# Tuning a nanobody against RsfS

The target is the ribosomal silencing factor RsfS from Bacillota.

Target sequence: MRRREGKSSRHEPGEEGTRLTELEVAIRAAQAAEGKKAERVVILDMRPLTVVTDYFVICSGQSMPQVRAIARGIEEALEKDGVRLRRREGDDRSSWILLDFGGVVVHVFHHAEREYYDLERLWADAPRVEWSPVST

Starting nanobody: EVQLVESGGGLVQPGRSLTLSCAASGFTISNYLMGWYRQAPGKQRELVAAINRGSSHIIDSVRGRFTISRDNAKNSIYLQMNSLRPEDTALYYCARNNPYVVKADYVEYWGQGTQVTVSS

Predicted starting complex, target first:
């Protein structure tokens, strides 16, 4: 039971089982993207800059089919962890896909569109989160 | 009621400057991703600049010439346009963006626009 006790880095008496924090969700999304060979996978801490989400995960694919595969891989990995996709958006050509998990929003770009959208420059003041790929 | 009111457009010679203003009402501007867009005749609306709580962004074609700023006390954003060129001629719009992206198709609220004309 999630409400009873958790095993987090900050141990709390009476906790058992834990749901993922938003940071943990962001890291798992990034790891899933890496597992699909996504490029330039970054996590931005959005909390200082907006009230609508806690983290962005931004990554790229080399082709439209890879963009779709990365997005599906992220969604499937998070679903296995009990994290539901709330909303999916993007263009009809799959050159950009947005996955909204509430506290984490994932952007999957075709690599050419990423430079045009320039989200990293737009959000240049967002702290980047250090994270480890799945294999580590 | 959300309203965005632009002002400051006009006819100017190349090389001159203009300051556009956008006064917002019905919401606190510093909590949102705000932007300036422009639409030249026969073209689609394009982002010019965006600003959020802590940072700003200017598109490459006007970087070094245009600056976006915000005055929270006046609940307003501004676009300072220096070294204007004929290709900057457009209808300029203030916008409250979608919180995730700065694309015209996802803008939540538009102003009515203010015309900037740069002619030699």
């Amino acid at each position: 039971m999630r409400r009873r006790e958790g095993k987090s880095s900050r141990h709390e008496p009476g906790e058992e089982g834990t749901r993922l924090t938003e940071l943990e969700v962001a890291i798992r999304a990034a790891q899933a993207a890496e597992g699909k060979k996504a490029e330039r996978v970054v996590i931005l801490d959005m909390r200082p800059l907006t009230v609508v989400t806690d983290y962005f995960v931004i990554c790229s694919g080399q082709s439209m089919p890879q963009v779709r595969a990365i997005a599906r891989g992220i969604e499937e990995a998070l679903e296995k962890d009990g994290v539901r996709l709330r909303r999916r958006e993007g263009d009809d050509r799959s050159s950009w896909i947005l996955l909204d998990f509430g506290g984490v929003v994932v952007h999957v770009f075709h690599h050419a569109e990423r430079e045009y959208y320039d989200l990293e420059r737009l959000w240049a003041d967002a702290p980047r989160v250090e994270w480890s790929p799945v294999s580590t | 009621e959300v309203q965005l009111v632009e002002s400051g457009g006009g006819l100017v010679q190349p090389g001159r400057s203009l300051t556009l203003s956008c006064a917002a009402s019905g919401f606190t501007i510093s909590n949102y991703l705000m932007g300036w867009y422009r639409q030249a005749p026969g073209k689609q609306r394009e982002l010019v600049a965006a600003i959020n709580r802590g940072s700003s962004h200017i598109i490459d074609s006007v970087r070094g010439r245009f600056t976006i700023s915000r005055d929270n006390a006046k609940n307003s954003i501004y676009l300072q346009m220096n070294s204007l060129r004929p290709e900057d001629t457009a209808l300029y719009y203030c916008a409250r963006n979608n919180p995730y992206v700065v694309k015209a198709d996802y803008v939540e609220y538009w102003g009515q626009g203010t015309q900037v004309t740069v002619s030699s």

All structures and effects below come from a structural model, so they are plausible predictions, not measurements.

## 1. V101S and K103S

Problem: The starting nanobody is the current lead. What do V101S and K103S in its CDR3 do?

Solution: Predicted binding is weaker. The binder's Val101 rests on target Trp96 and its Lys103 on target Tyr117, whereas the mutant has no reliable pose. Serines are probably too short and polar to cover these rings.

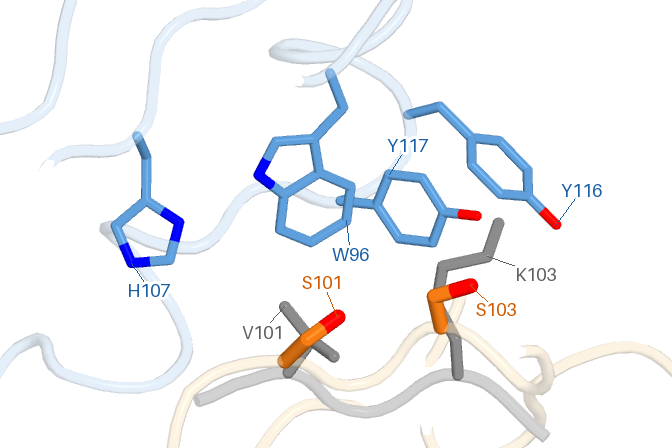
V101S and K103S near target Trp96 and Tyr117, with old side chains gray, new ones orange and target residues blue. In every panel, a dashed line is a polar contact in that particular model; a bond that most other predictions lack is treated as absent in the text.

## 2. L33K and K103N

Problem: What follows from L33K in CDR1 with K103N in CDR3?

Solution: This mutant is expected to be a weaker binder, and its placement is uncertain. Leu33 lies against target Leu122 and Trp123, where burying a charge may be costly. Shortening Lys103 beside target Tyr117 could also contribute.

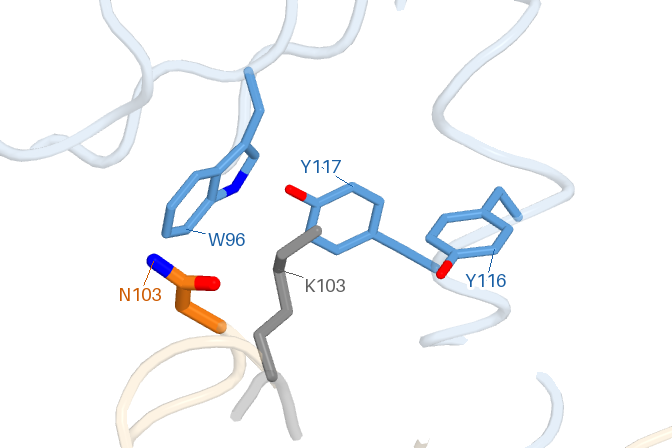
K103N, overlaid on the earlier pose, near target Trp96 and Tyr117.

## 3. S55D

Problem: How does S55D in CDR2 fare alone?

Solution: The mutation is predicted to be harmful. Ser55 hydrogen-bonds to the target's Leu122 backbone and touches its Asp125. No dependable pose emerges for the mutant, but repulsion between the aspartates is a plausible cause.

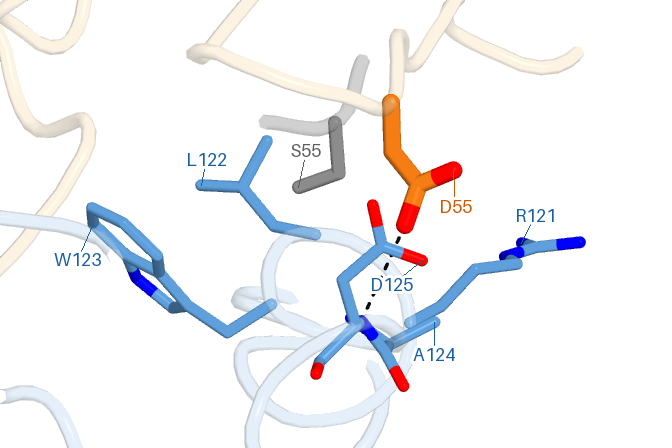
S55D beside target Leu122 and Asp125.

## 4. G54S, V101A and Y106K

Problem: What happens when G54S in CDR2 joins V101A and Y106K in CDR3?

Solution: Predicted binding weakens, and the mutant cannot be placed confidently. Val101 and Tyr106 both lean on target Trp96, so their replacements may leave that ring poorly covered. Gly54 only grazes target Leu49 and Asp125.

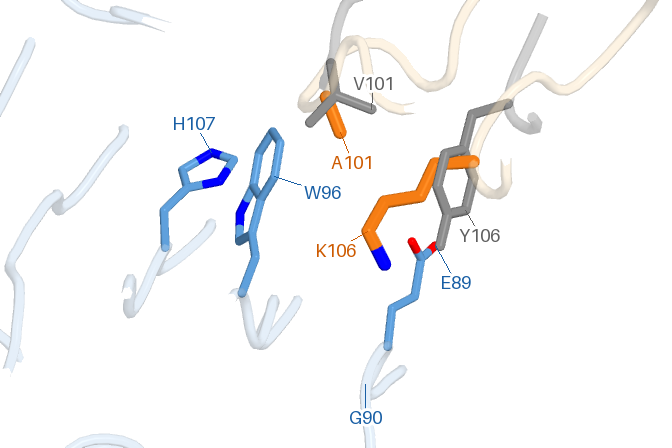
Y106K and V101A near target Glu89 and Trp96.

## 5. H57L, V101D and K103S

Problem: How does H57L in CDR2 combine with V101D and K103S in CDR3?

Solution: A weaker binder is expected, with no trustworthy pose. In the current lead, His57 meets target Asp118, Arg121 and Leu122. Disturbing those contacts, putting a charge against target Trp96 or uncovering target Tyr117 could each matter.

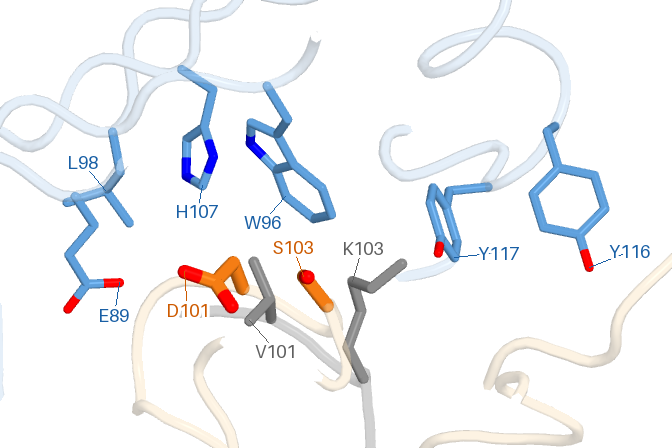
V101D and K103S near target Trp96 and Tyr117.

## 6. P99Y

Problem: What does adding an aromatic ring to CDR3 with P99Y do?

Solution: Predicted binding is about the same, so the starting design remains the current lead. Pro99 touches target Val52, while Tyr99 reaches target Arg87 and Leu98 and hydrogen-bonds to Asp100. The pose shifts, separating binder Arg53 from target Leu49 and binder Tyr106 from target Trp96. Gains and losses seem to cancel.

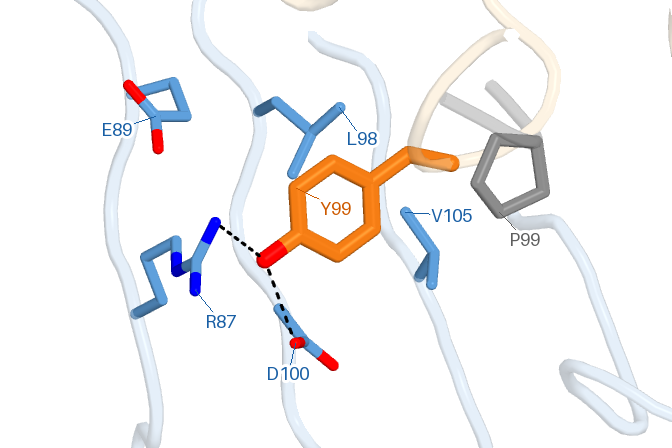
P99Y near target Arg87, Leu98 and Asp100, with the old binder overlaid on the new pose.

## 7. N52T, S55G and V101I

Problem: What comes of N52T and S55G in CDR2 with V101I in CDR3?

Solution: Predicted binding is much stronger, and this mutant becomes the current lead. Asn52 touches only target Trp123; Thr52 also contacts target Leu122 and hydrogen-bonds to its backbone. Gly55 gives up the serine's hydrogen bond. The larger Ile101 keeps target Trp96 and adds Phe109 and Tyr117, probably filling this aromatic patch more fully. Binder His57 also gains a hydrogen bond to the target's Tyr116 backbone. No single mutation can take the credit.

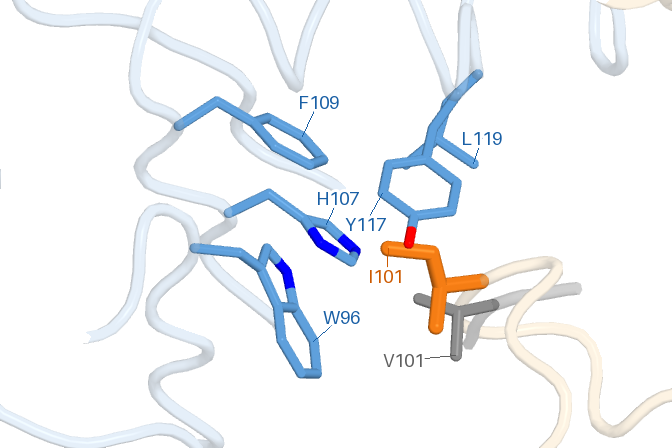
V101I among target Trp96, Phe109 and Tyr117.

## 8. T52V, G55V and S56E

Problem: How does CDR2 respond to T52V, G55V and S56E?

Solution: The mutant is expected to be a much weaker binder. Val52 has threonine's shape but lacks the hydroxyl that bonds to the target's Leu122 backbone. Val55 now touches target Leu122, and the Glu56 backbone bonds to target Arg121, but binder Ala50 loses target Leu122. The missing hydroxyl and added bulk may both count.

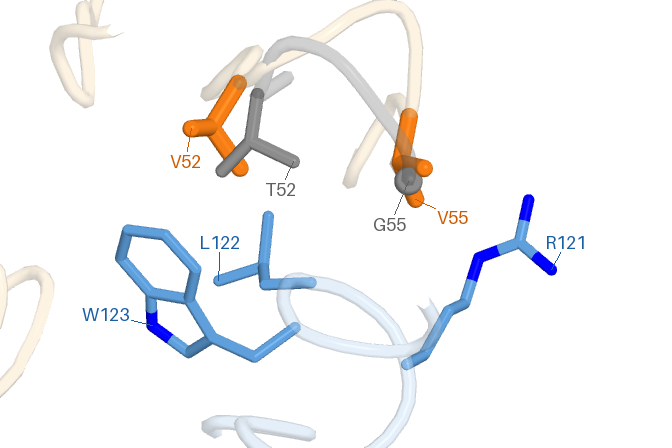
T52V and G55V beside target Leu122 and Trp123.

## 9. T52D, V102A and Y106H

Problem: What is the effect of T52D in CDR2 with V102A and Y106H in CDR3?

Solution: The combination is predicted to be very harmful. Asp52 hydrogen-bonds to target Trp123 but loses Leu122, and its charge may suit this nonpolar spot poorly. His106 stays on target Trp96 without the tyrosine's hydrogen bond to target Glu89. Binder position 102 makes little contact either way.

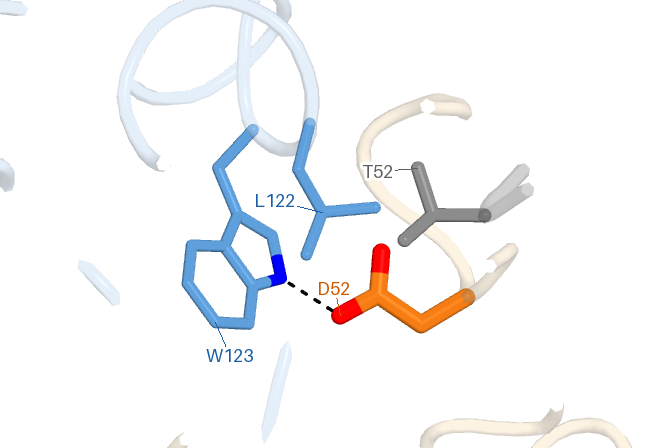
T52D next to target Leu122 and Trp123.

## 10. S56R and Y106R

Problem: What do two arginines, S56R in CDR2 and Y106R in CDR3, change?

Solution: A stronger binder is expected, and both mutations enter the current lead. Arg106 still touches target Trp96 and replaces the hydrogen bond to target Glu89 with a salt bridge, a plausible source of the gain. Arg56, like serine, only brushes the target. New backbone-to-backbone hydrogen bonds also join binder Gly54 to target Ala124 and Asp125, and binder Gly55 to target Leu122.

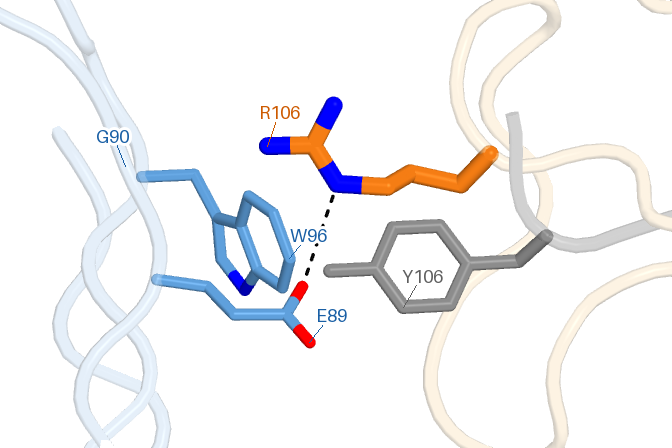
Y106R beside target Glu89 and Trp96.

## 11. T52K and G55L

Problem: How do the longer CDR2 side chains of T52K and G55L fare?

Solution: Predicted binding is far weaker. Lys52 forms a salt bridge with target Asp125, and Leu55 contacts target Leu122, Trp123 and Asp125. However, binder positions 52, 54 and 55 all lose their hydrogen bonds to the target backbone, suggesting that close approach matters more here than added contacts.

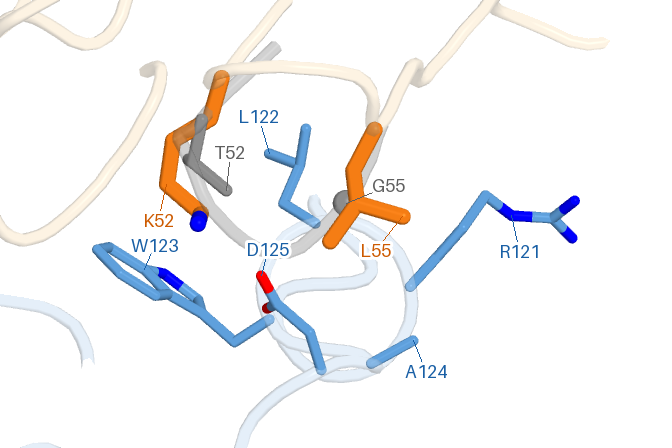
G55L and T52K near target Leu122, Trp123 and Asp125.

## 12. T52F, G54K and I101R

Problem: What results from T52F and G54K in CDR2 with I101R in CDR3?

Solution: Together they are predicted to be harmful. Arg101 gains a salt bridge with target Glu89 but leaves target Phe109 and Tyr117. Phe52 and Gly55 no longer bond to the target's Leu122 backbone, and Lys54 holds target Asp125 but not Ala124. The new polar contacts apparently cannot compensate.

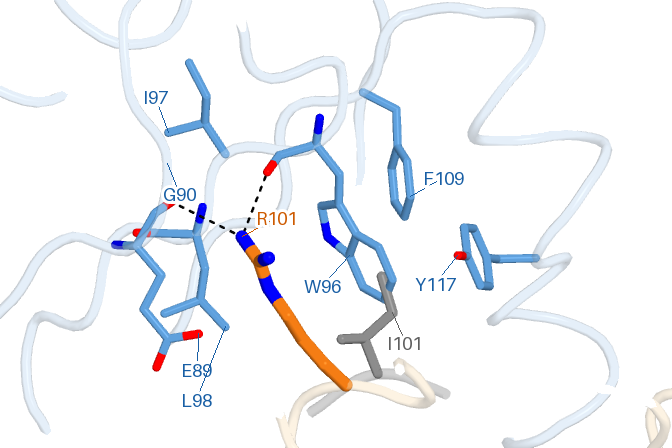
I101R among target Glu89, Trp96, Phe109 and Tyr117.

## 13. N31T and R56S

Problem: What happens with N31T in CDR1 and the reversion R56S in CDR2?

Solution: The pair is predicted to be harmless but brings no gain, so the current lead stays. Binder position 31 has no lasting contact, and position 56 only skims target Arg121 and Leu122 with either residue. This points to Y106R as the useful mutation in mutant 10.

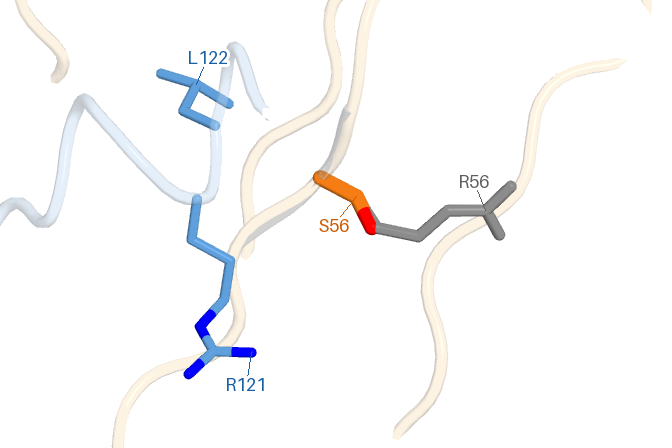
R56S near target Arg121 and Leu122.

## 14. V102F and K103V

Problem: How does a more hydrophobic CDR3, with V102F and K103V, perform?

Solution: A much weaker binder is expected. Phe102 keeps target Tyr117 and adds Leu122, while Val103 keeps target Tyr117 but loses Trp96. Lysine's long chain may be needed to span both rings, although these modest contact changes do not fully explain so large a drop.

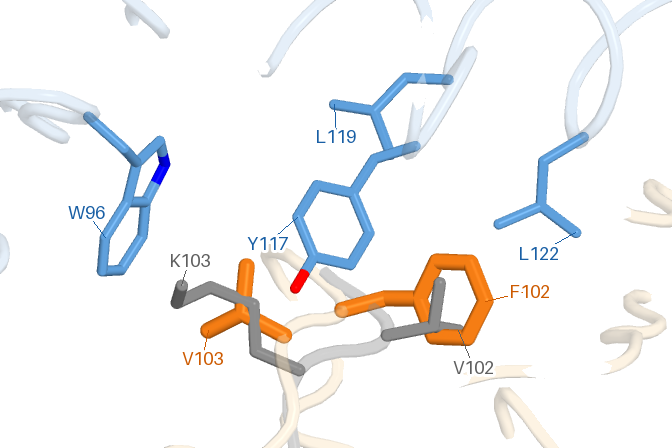
V102F and K103V near target Trp96, Tyr117 and Leu122.

## 15. I51A, R53N and G54M

Problem: What do I51A, R53N and G54M do in CDR2?

Solution: Predicted binding becomes much weaker. Asn53 loses the arginine's contact with target Leu49. Met54 touches target Asp125, but the backbone hydrogen bonds from binder positions 54 and 55 vanish, perhaps because the loop needs glycine's flexibility. Binder position 51 remains peripheral.

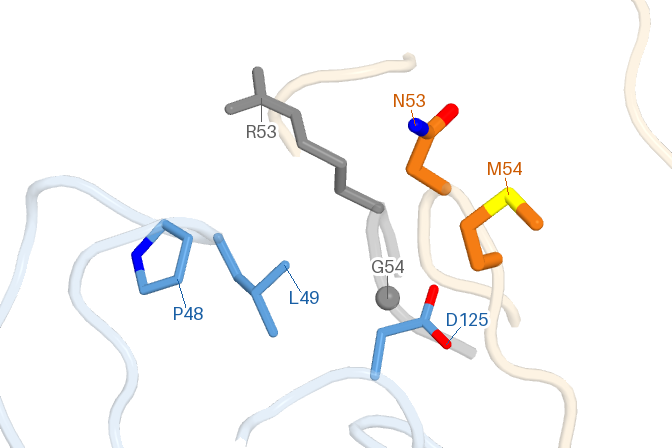
G54M and R53N near target Pro48, Leu49 and Asp125.

## 16. N97S

Problem: What does N97S in CDR3 do alone?

Solution: It is predicted to be helpful and joins the current lead. Neither Asn97 nor Ser97 holds a contact with the target, though the binder's framework Leu47 now meets target Tyr117. An indirect effect on loop shape is possible, but the contacts leave the cause open.

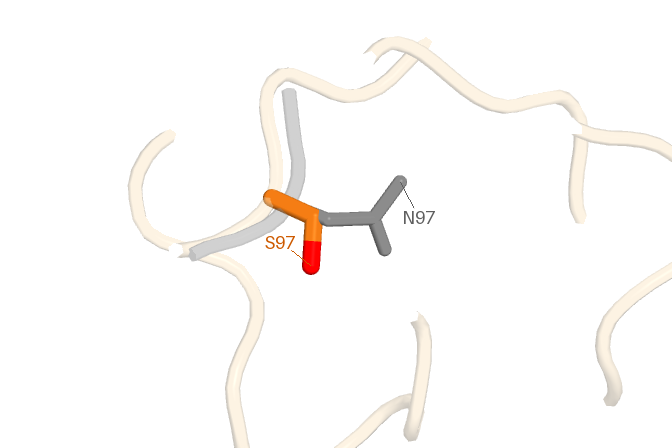
N97S, with no target residue near enough to draw.

## What the target wants

The best design overall is mutant 16, carrying N52T, S55G, S56R, N97S, V101I and Y106R. Its predicted binding is much stronger than the starting design's, and its interface is modelled confidently.

Final sequence: EVQLVESGGGLVQPGRSLTLSCAASGFTISNYLMGWYRQAPGKQRELVAAITRGGRHIIDSVRGRFTISRDNAKNSIYLQMNSLRPEDTALYYCARSNPYIVKADRVEYWGQGTQVTVSS

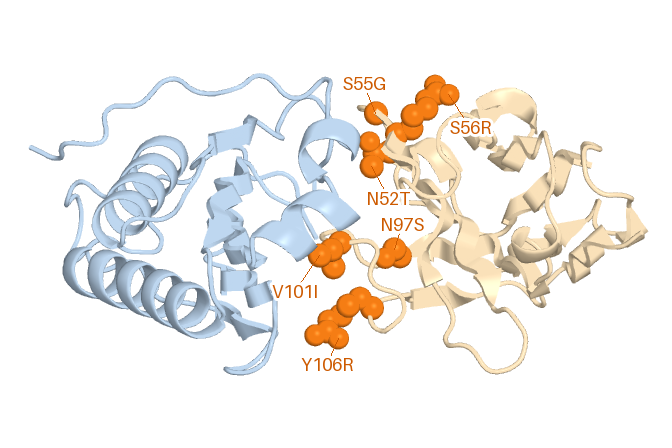
The final complex, with the target pale blue, the binder pale orange and side chains that differ from the start as orange spheres.

In CDR2, the predictions favor small residues that hydrogen-bond to the target backbone from Leu122 to Asp125: Thr52 with its hydroxyl, and glycines at 54 and 55. Nearby, binder Leu33 and His57 help cover target Leu122.

In CDR3, they favor nonpolar surface against the target's aromatic rings. Binder Ile101 meets target Trp96, Phe109 and Tyr117, and the long chain of binder Lys103 spans target Trp96 and Tyr117. Binder Arg106 supplies a charge partner for target Glu89, while Ser97 seems to help indirectly. Binder Tyr100 covers target Phe56, Leu98 and Val105, but no mutant tests it.

The predictions argue against bulk or charge at binder positions 52, 54 and 55, small or charged residues at 101, and shorter ones at 103. Most of this evidence comes from combined mutations, so the overall pattern is firmer than the advice for any one position.